Scientist: The target is a competence protein from Bacillaceae.

Target sequence: MKEILSSYQVNNHTLALLPAKHTDYYTIVYEQDRTLYITQTPLEIIKFSCLYYFSSYEGRREAVVHEFGYKRKVPISIDPKQNLFTFPTYSPENYNCAWIFYHHIRNIKTATTNPMRKSIITFINEKEVEVDVSTFVLEKQMSRTAICVRRFGKMIG

Starting binder: MSKLKVIIQKMGDEAFITHMRYENGEITPVQEPILRPLKEAKKEAKEIAKAMGFKEVEIRVVD

Predicted structure:
Amino acid sequence: MKEILSSYQVNNHTLALLPAKHTDYYTIVYEQDRTLYITQTPLEIIKFSCLYYFSSYEGRREAVVHEFGYKRKVPISIDPKQNLFTFPTYSPENYNCAWIFYHHIRNIKTATTNPMRKSIITFINEKEVEVDVSTFVLEKQMSRTAICVRRFGKMIG
Amino acid sequence: MSKLKVIIQKMGDEAFITHMRYENGEITPVQEPILRPLKEAKKEAKEIAKAMGFKEVEIRVVD
Repeated sequence: MKEILSSYQVNNHTLALLPAKHTDYYTIVYEQDRTLYITQTPLEIIKFSCLYYFSSYEGRREAVVHEFGYKRKVPISIDPKQNLFTFPTYSPENYNCAWIFYHHIRNIKTATTNPMRKSIITFINEKEVEVDVSTFVLEKQMSRTAICVRRFGKMIG
Repeated sequence: MSKLKVIIQKMGDEAFITHMRYENGEITPVQEPILRPLKEAKKEAKEIAKAMGFKEVEIRVVD
């Protein structure tokens, strides 16, 4: 039996936000130890979480655009102190857009069912998620997000 | 598997490893990238490949 929640705040256990085509919920959230079903869309969750961490989604996006000139599928630093860095797989307004949390990714590979268009993401807890974009798209997004981590993240070593 | 490709991103006068590519097409990110002089980042890439048991490392530096 699914418990459906009206809202969700991303946190350091969040692995991914997947869009769902369902009458009762619009997002499946994978956390390290549980799966949640949320009535907010993935982008609504991102915007809601940005405000919870004390700055708007739009302001965070603009900072990344200003620093690096990215114009589409812009990675978002939701809370650098907690390593909450995420990137979209499509334009955020696209209903197929998923949000992947950078620091939980163990590896990516092609999906054997459609290696040109689909990928498998394996997270640190060994959970696997299929996403509807190629490994080339994910590699680009991961690289962009790594740059954001170095620019906006904690000052270490 | 005998070869590891390591991608190094330049950031001003420093650089860091972003991710690695394996011969089988898998890609792994570096979770906590560390800025260091480019020479040291290249040395780190070679050390990682050796520690993981790869015979060969290919280093790609991206501006």

All structures and binding outcomes here are computed predictions, not measurements.

The first design carries R21P and I27Y. Binder R21 forms a salt bridge with target E139, while I27 rests against E139 and hydrogen-bonds to target I108, backbone to backbone. How well is it predicted to bind?

Colleague: Probably far less well than the start, which remains our template. No reliable binding pose emerges. Proline removes the charge and may disrupt its strand, but the two mutations can't be judged separately.

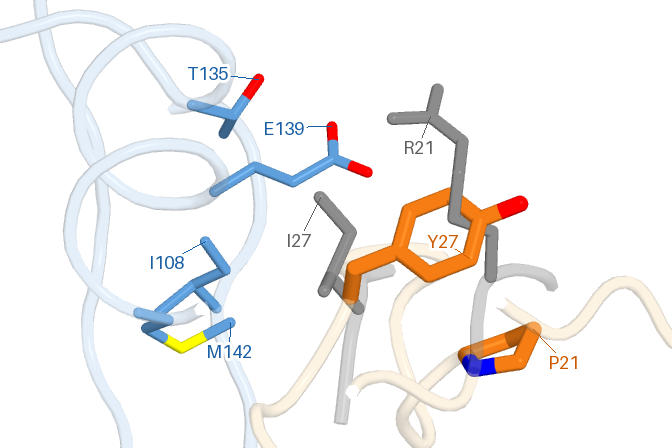
I27Y and R21P overlaid on the starting pose near target I108 and E139, with old side chains gray, new ones orange and target residues blue. The close-ups each come from a single predicted structure, whose polar contacts are dashed; some don't hold up in repeat predictions, and the text doesn't count them.

Scientist: Next, I27A comes with P33F. Binder P33 lies against target R150 and hydrogen-bonds to it through the backbone. What is the expected outcome?

Colleague: Probably greatly diminished binding, with no dependable pose. Alanine may leave a gap at 27, or phenylalanine may unsettle the loop at 33.

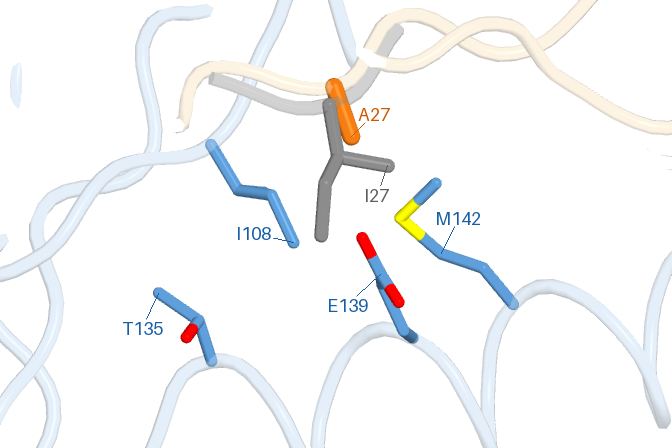
I27A beside target I108, T135 and E139.

Scientist: Consider T18L and E32Q. Binder T18 touches target A146, and E32 hydrogen-bonds to target N83. How does predicted affinity change?

Colleague: It falls steeply, and the binder's placement becomes uncertain. Leucine may be too bulky against the target helix, though the lost charge at 32 could also matter.

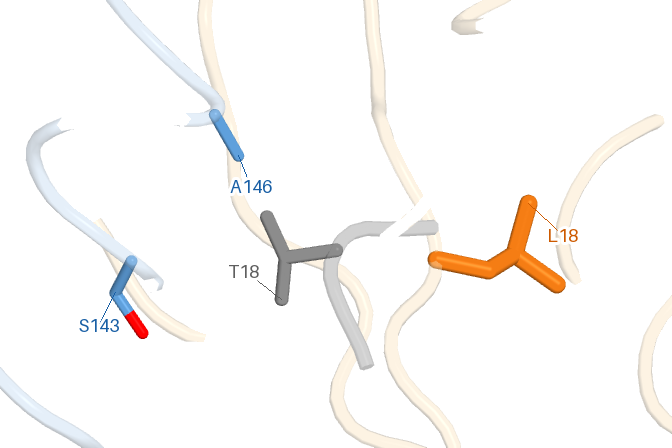
T18L overlaid on the template's pose near target S143 and A146.

Scientist: Now M11V and V30I. Binder M11 contacts target I147 and R150, and V30's backbone hydrogen-bonds to target Y102. Is predicted binding stronger or weaker?

Colleague: Much weaker, without a convincing pose. Valine lacks methionine's reach, which may count, but the effect of V30I can't be separated out.

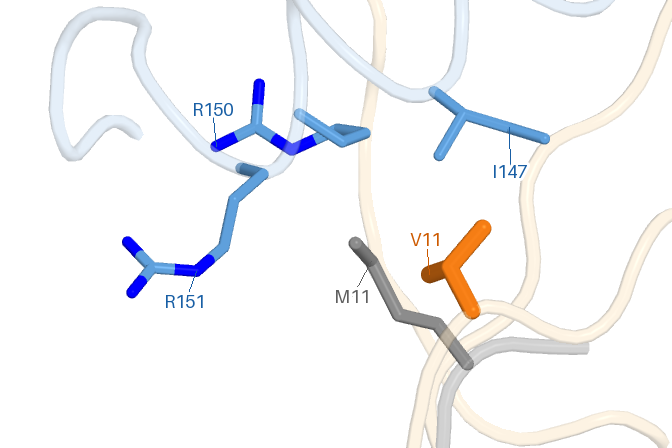
M11V overlaid on the template's pose near target I147 and R150.

Scientist: Binder E26 hydrogen-bonds to target N107 and leans on K109. Would E26V alone be expected to bind any differently?

Colleague: Yes, more strongly, so it becomes the template. Valine gives up the hydrogen bond and packs against N107. Its branched side chain favors strands, so it may steady the stretch that pairs with the target's backbone.

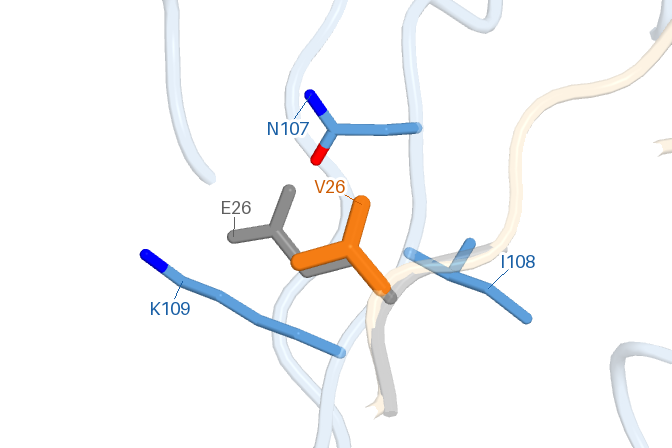
E26V beside target N107, I108 and K109.

Scientist: With V26 in place, take F16Y and I27Y. Binder F16 touches target A146, I147 and R150. I27 has its backbone bond to I108 and contacts I108 and E139. How well should this bind?

Colleague: Probably better, and both mutations join the template. Y16 contacts target F68, I147 and R150. Y27 keeps the earlier contacts and also reaches target T135. The pose shifts: binder K5 gains a salt bridge to E139 and I7 meets E139 and S143, while M11 leaves R150 and R151, and T18 leaves A146.

The tyrosines may fill this surface better, though neither earns the credit alone. Since Y27 is accommodated here, R21P looks the likelier problem in the first design.

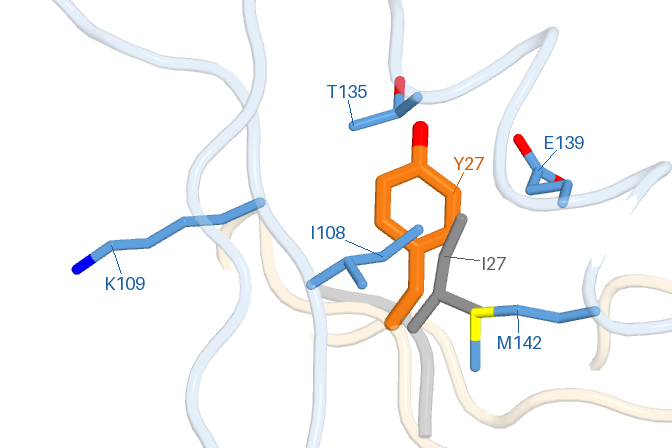
I27Y beside target I108, T135 and E139.

Scientist: Then K5G and T18S. Binder K5 has that new salt bridge, and T18 now hydrogen-bonds to target S143 and packs against S143 and I147. What binding outcome is expected?

Colleague: Probably a large loss, with no trustworthy pose. Glycine removes the charge and could loosen the strand, while serine keeps the hydroxyl but drops a methyl group useful for packing.

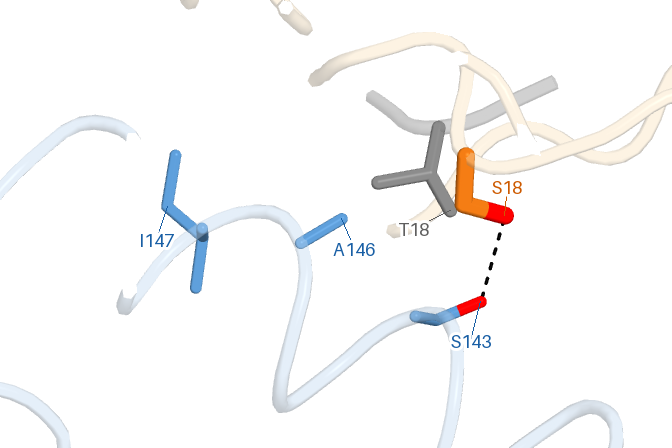
T18S beside target S143, A146 and I147.

Scientist: Y27Q alone replaces the binder ring lying against target I108, T135 and E139. What happens to predicted affinity?

Colleague: It drops sharply, and no clear pose remains. Glutamine could still make the backbone bond, so the side chain evidently matters, probably by offering a broad surface for packing.

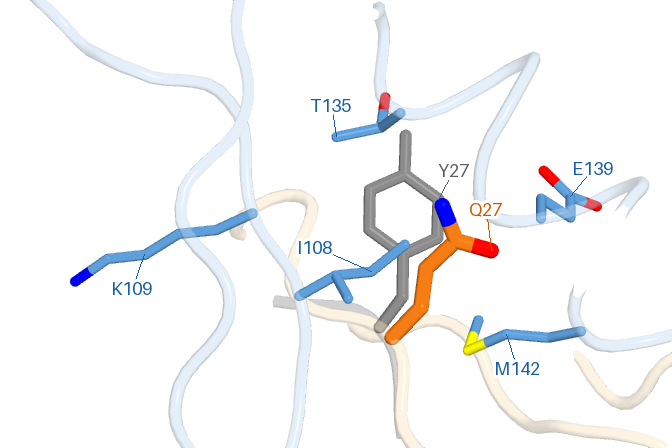
Y27Q beside target I108, T135 and E139.

Scientist: What about G25S with V26L? Binder G25 only grazes target I108, K109 and T110, and V26 rests on N107 and K109. Stronger or weaker in the prediction?

Colleague: Far weaker, with no settled pose. The loop may need glycine's backbone freedom, or leucine may support the strand less well than valine.

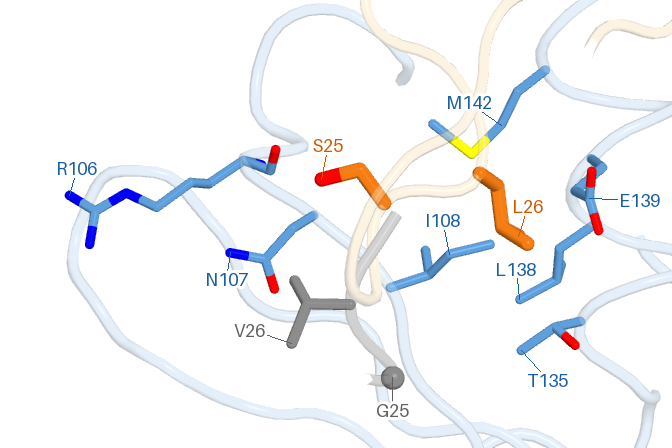
V26L and G25S overlaid on the template's pose near target R106, N107 and I108.

Scientist: Y16M changes the binder's contact with target F68, I147 and R150, and I34V changes a residue that just brushes R150. Would the pair alter predicted binding?

Colleague: Yes, it is weaker. M16 keeps I147 and R150 but loses F68, and V34 makes no lasting contact. That suggests the ring's reach to F68 is useful, although I34V may contribute.

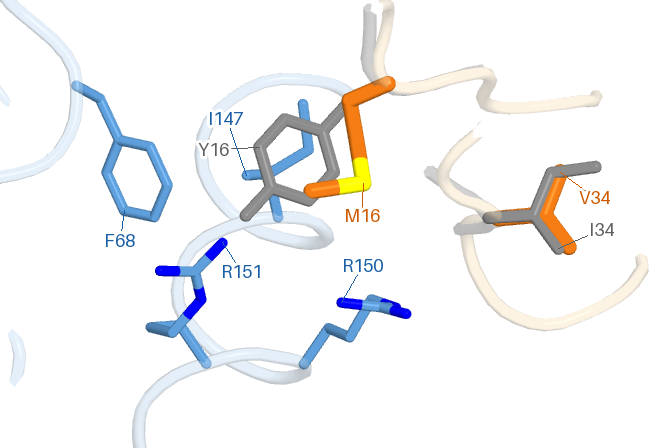
Y16M and I34V near target F68, I147 and R150.

Scientist: Now Y16H with I7V, where binder I7 touches target E139 and S143. How well is that expected to bind?

Colleague: Probably much less well, and the pose is unresolved. Both side chains shrink, and histidine is more polar than tyrosine, so packing could suffer at either site.

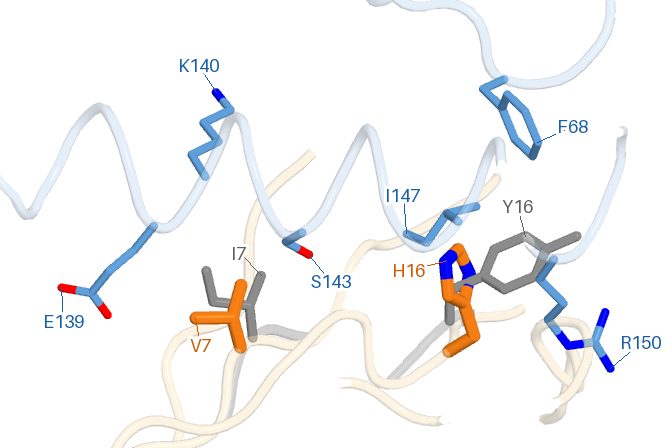
Y16H and I7V overlaid on the template's pose near target F68, E139, S143 and I147.

Scientist: K5D alone changes the binder lysine paired with target E139. What is the expected result?

Colleague: Probably severely diminished binding, with no credible pose. Aspartate puts a negative charge near the glutamate, presumably turning attraction into repulsion.

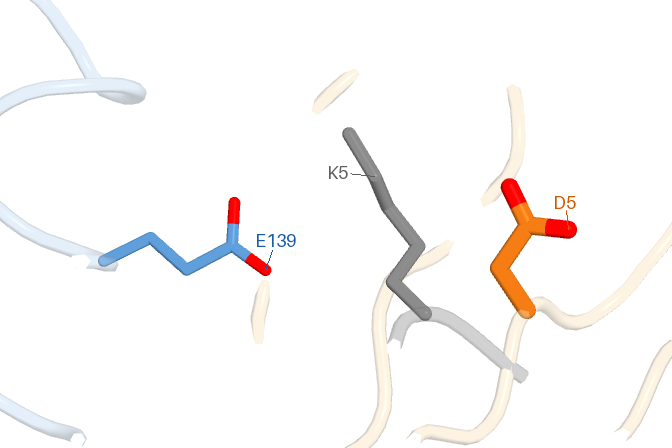
K5D beside target E139.

Scientist: Next are G25E and P33Q. Binder G25 skims the target strand, while P33 now packs against A146, I147 and R150 and keeps its backbone bond to R150. Where does predicted affinity go?

Colleague: Far down, leaving no reliable pose. Glycine and proline both shape loops in ways other residues struggle to copy, so either replacement could be responsible.

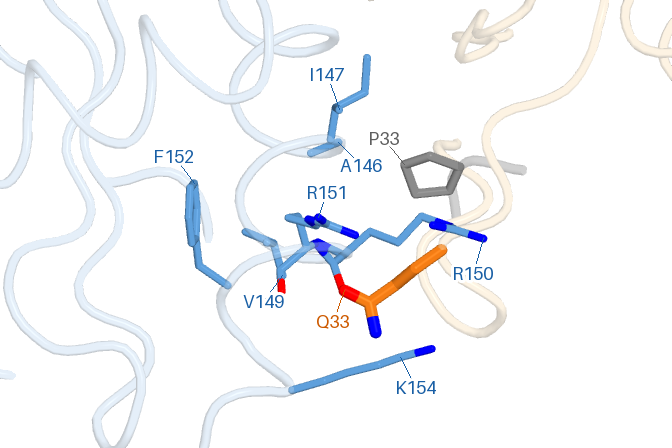
P33Q overlaid on the template's pose near target A146, I147 and R150.

Scientist: T18R alone replaces the binder threonine that touches target S143 and I147. Is modelled binding stronger or weaker?

Colleague: Much weaker, and the binder finds no definite position. Arginine probably crowds the helix. The leucine and serine designs also fit a preference for threonine's size and shape, though both carried second mutations.

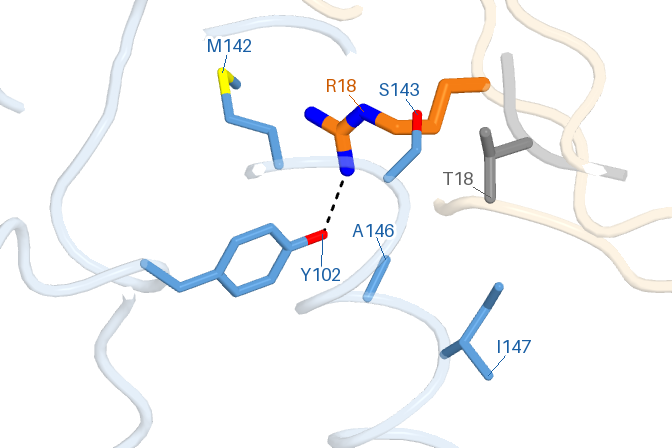
T18R near target M142, S143 and I147.

Scientist: Take K5I and R60M. Binder K5 pairs with target E139, and R60 lies against target F136 and hydrogen-bonds to its backbone. Would you expect any difference?

Colleague: Yes, far weaker predicted binding, without a firm pose. These nonpolar side chains can replace neither the salt bridge nor the hydrogen bond, which plausibly explains it.

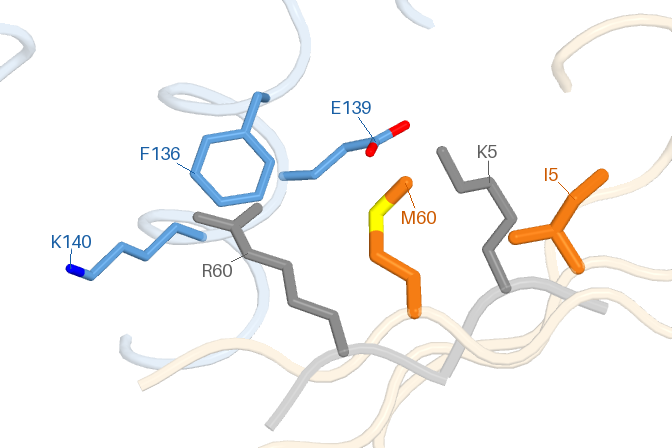
R60M and K5I near target F136, E139 and K140.

Scientist: Now K5R, again at the binder's link to target E139, with Q31F. Binder Q31 has no persistent target contact in this template. How well should it bind?

Colleague: Probably better, and the template takes both mutations. R5 keeps the salt bridge, and F31 still makes no regular contact. Arginine's broad charged group may engage the glutamate better, but the contacts don't explain the gain, and F31 could help indirectly.

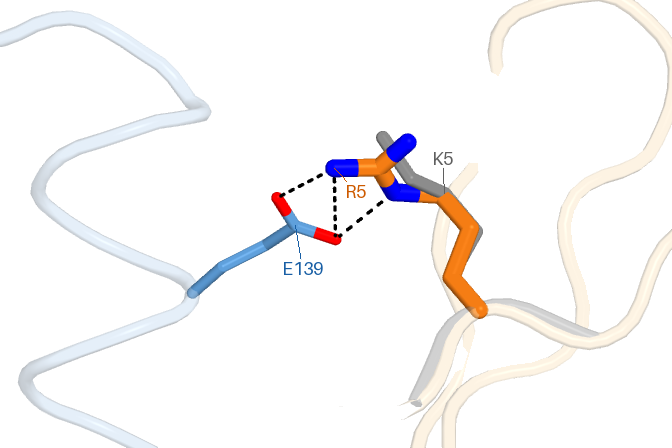
K5R beside target E139.

Scientist: On that template, consider E14L and P33S. Binder E14 makes no consistent contact, and P33 sits against target A146, I147 and R150. What outcome is expected?

Colleague: Probably much poorer binding, with no dependable pose. Losing proline's rigid ring is the more obvious suspect, though E14L could affect the binder's own fold.

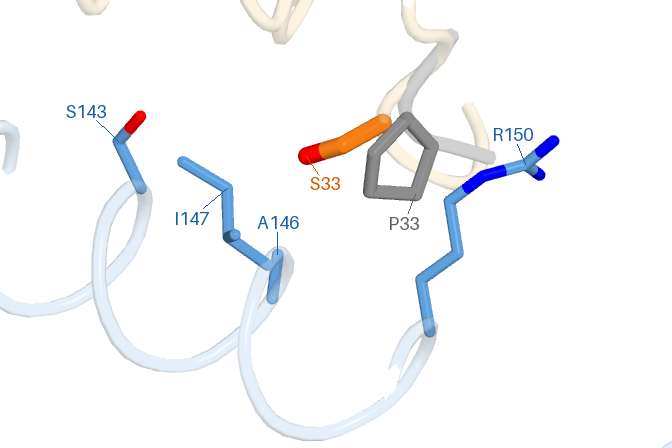
P33S beside target A146, I147 and R150.

Scientist: Suppose P33S comes instead with Y27I, restoring the binder's original residue where tyrosine touches target I108, T135 and E139. How does predicted affinity respond?

Colleague: It falls a long way, although a pose remains. I27 keeps the backbone bond and its packing on I108 and E139 but misses T135. S33 still touches A146 and I147 but loses both interactions with R150. Binder I7 also leaves E139, and Q9 loses its hydrogen bond and packing with target Y70. Losses at both sites may loosen the whole interface.

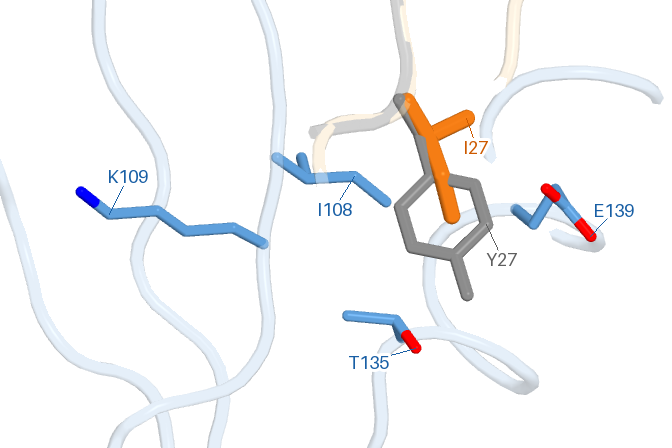
Y27I beside target I108, T135 and E139.

Scientist: Which design is best overall?

Colleague: The template carrying K5R, F16Y, E26V, I27Y and Q31F. Its predicted binding is far better than the start's, and its interface is modelled with confidence.

Final binder: MSKLRVIIQKMGDEAYITHMRYENGVYTPVFEPILRPLKEAKKEAKEIAKAMGFKEVEIRVVD

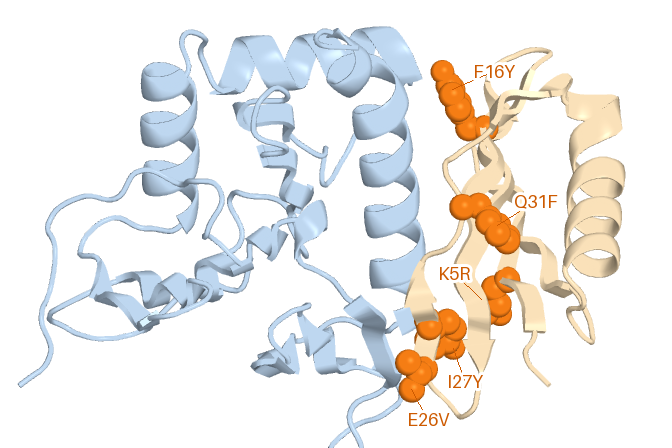
The final complex, with the target pale blue, the binder pale orange and side chains that differ from the start as orange spheres.

Scientist: So what does this target want from a binder?

Colleague: The predictions favor a sheet that lies across the target helix from T135 to R150 and pairs its edge with target I108. Along that edge, they favor strand-forming valine at binder 26 and tyrosine at 27, reaching T135. Target E139 suits positive partners, here binder R5 and R60, with R60 also holding F136.

Further along, they favor compact threonine at binder 18 against target S143, tyrosine at 16 spanning F68, I147 and R150, and proline at 33 against A146, I147 and R150. Binder I7, M20 and P29 add packing on the helix, while Q9 meets target Y70 and M11 meets F68.

Single mutations argue most clearly against a negative charge at binder 5, a long charged residue at 18 and glutamine at 27. Paired mutations suggest, less certainly, avoiding proline at 21, smaller side chains at 16 and replacements for G25 or P33.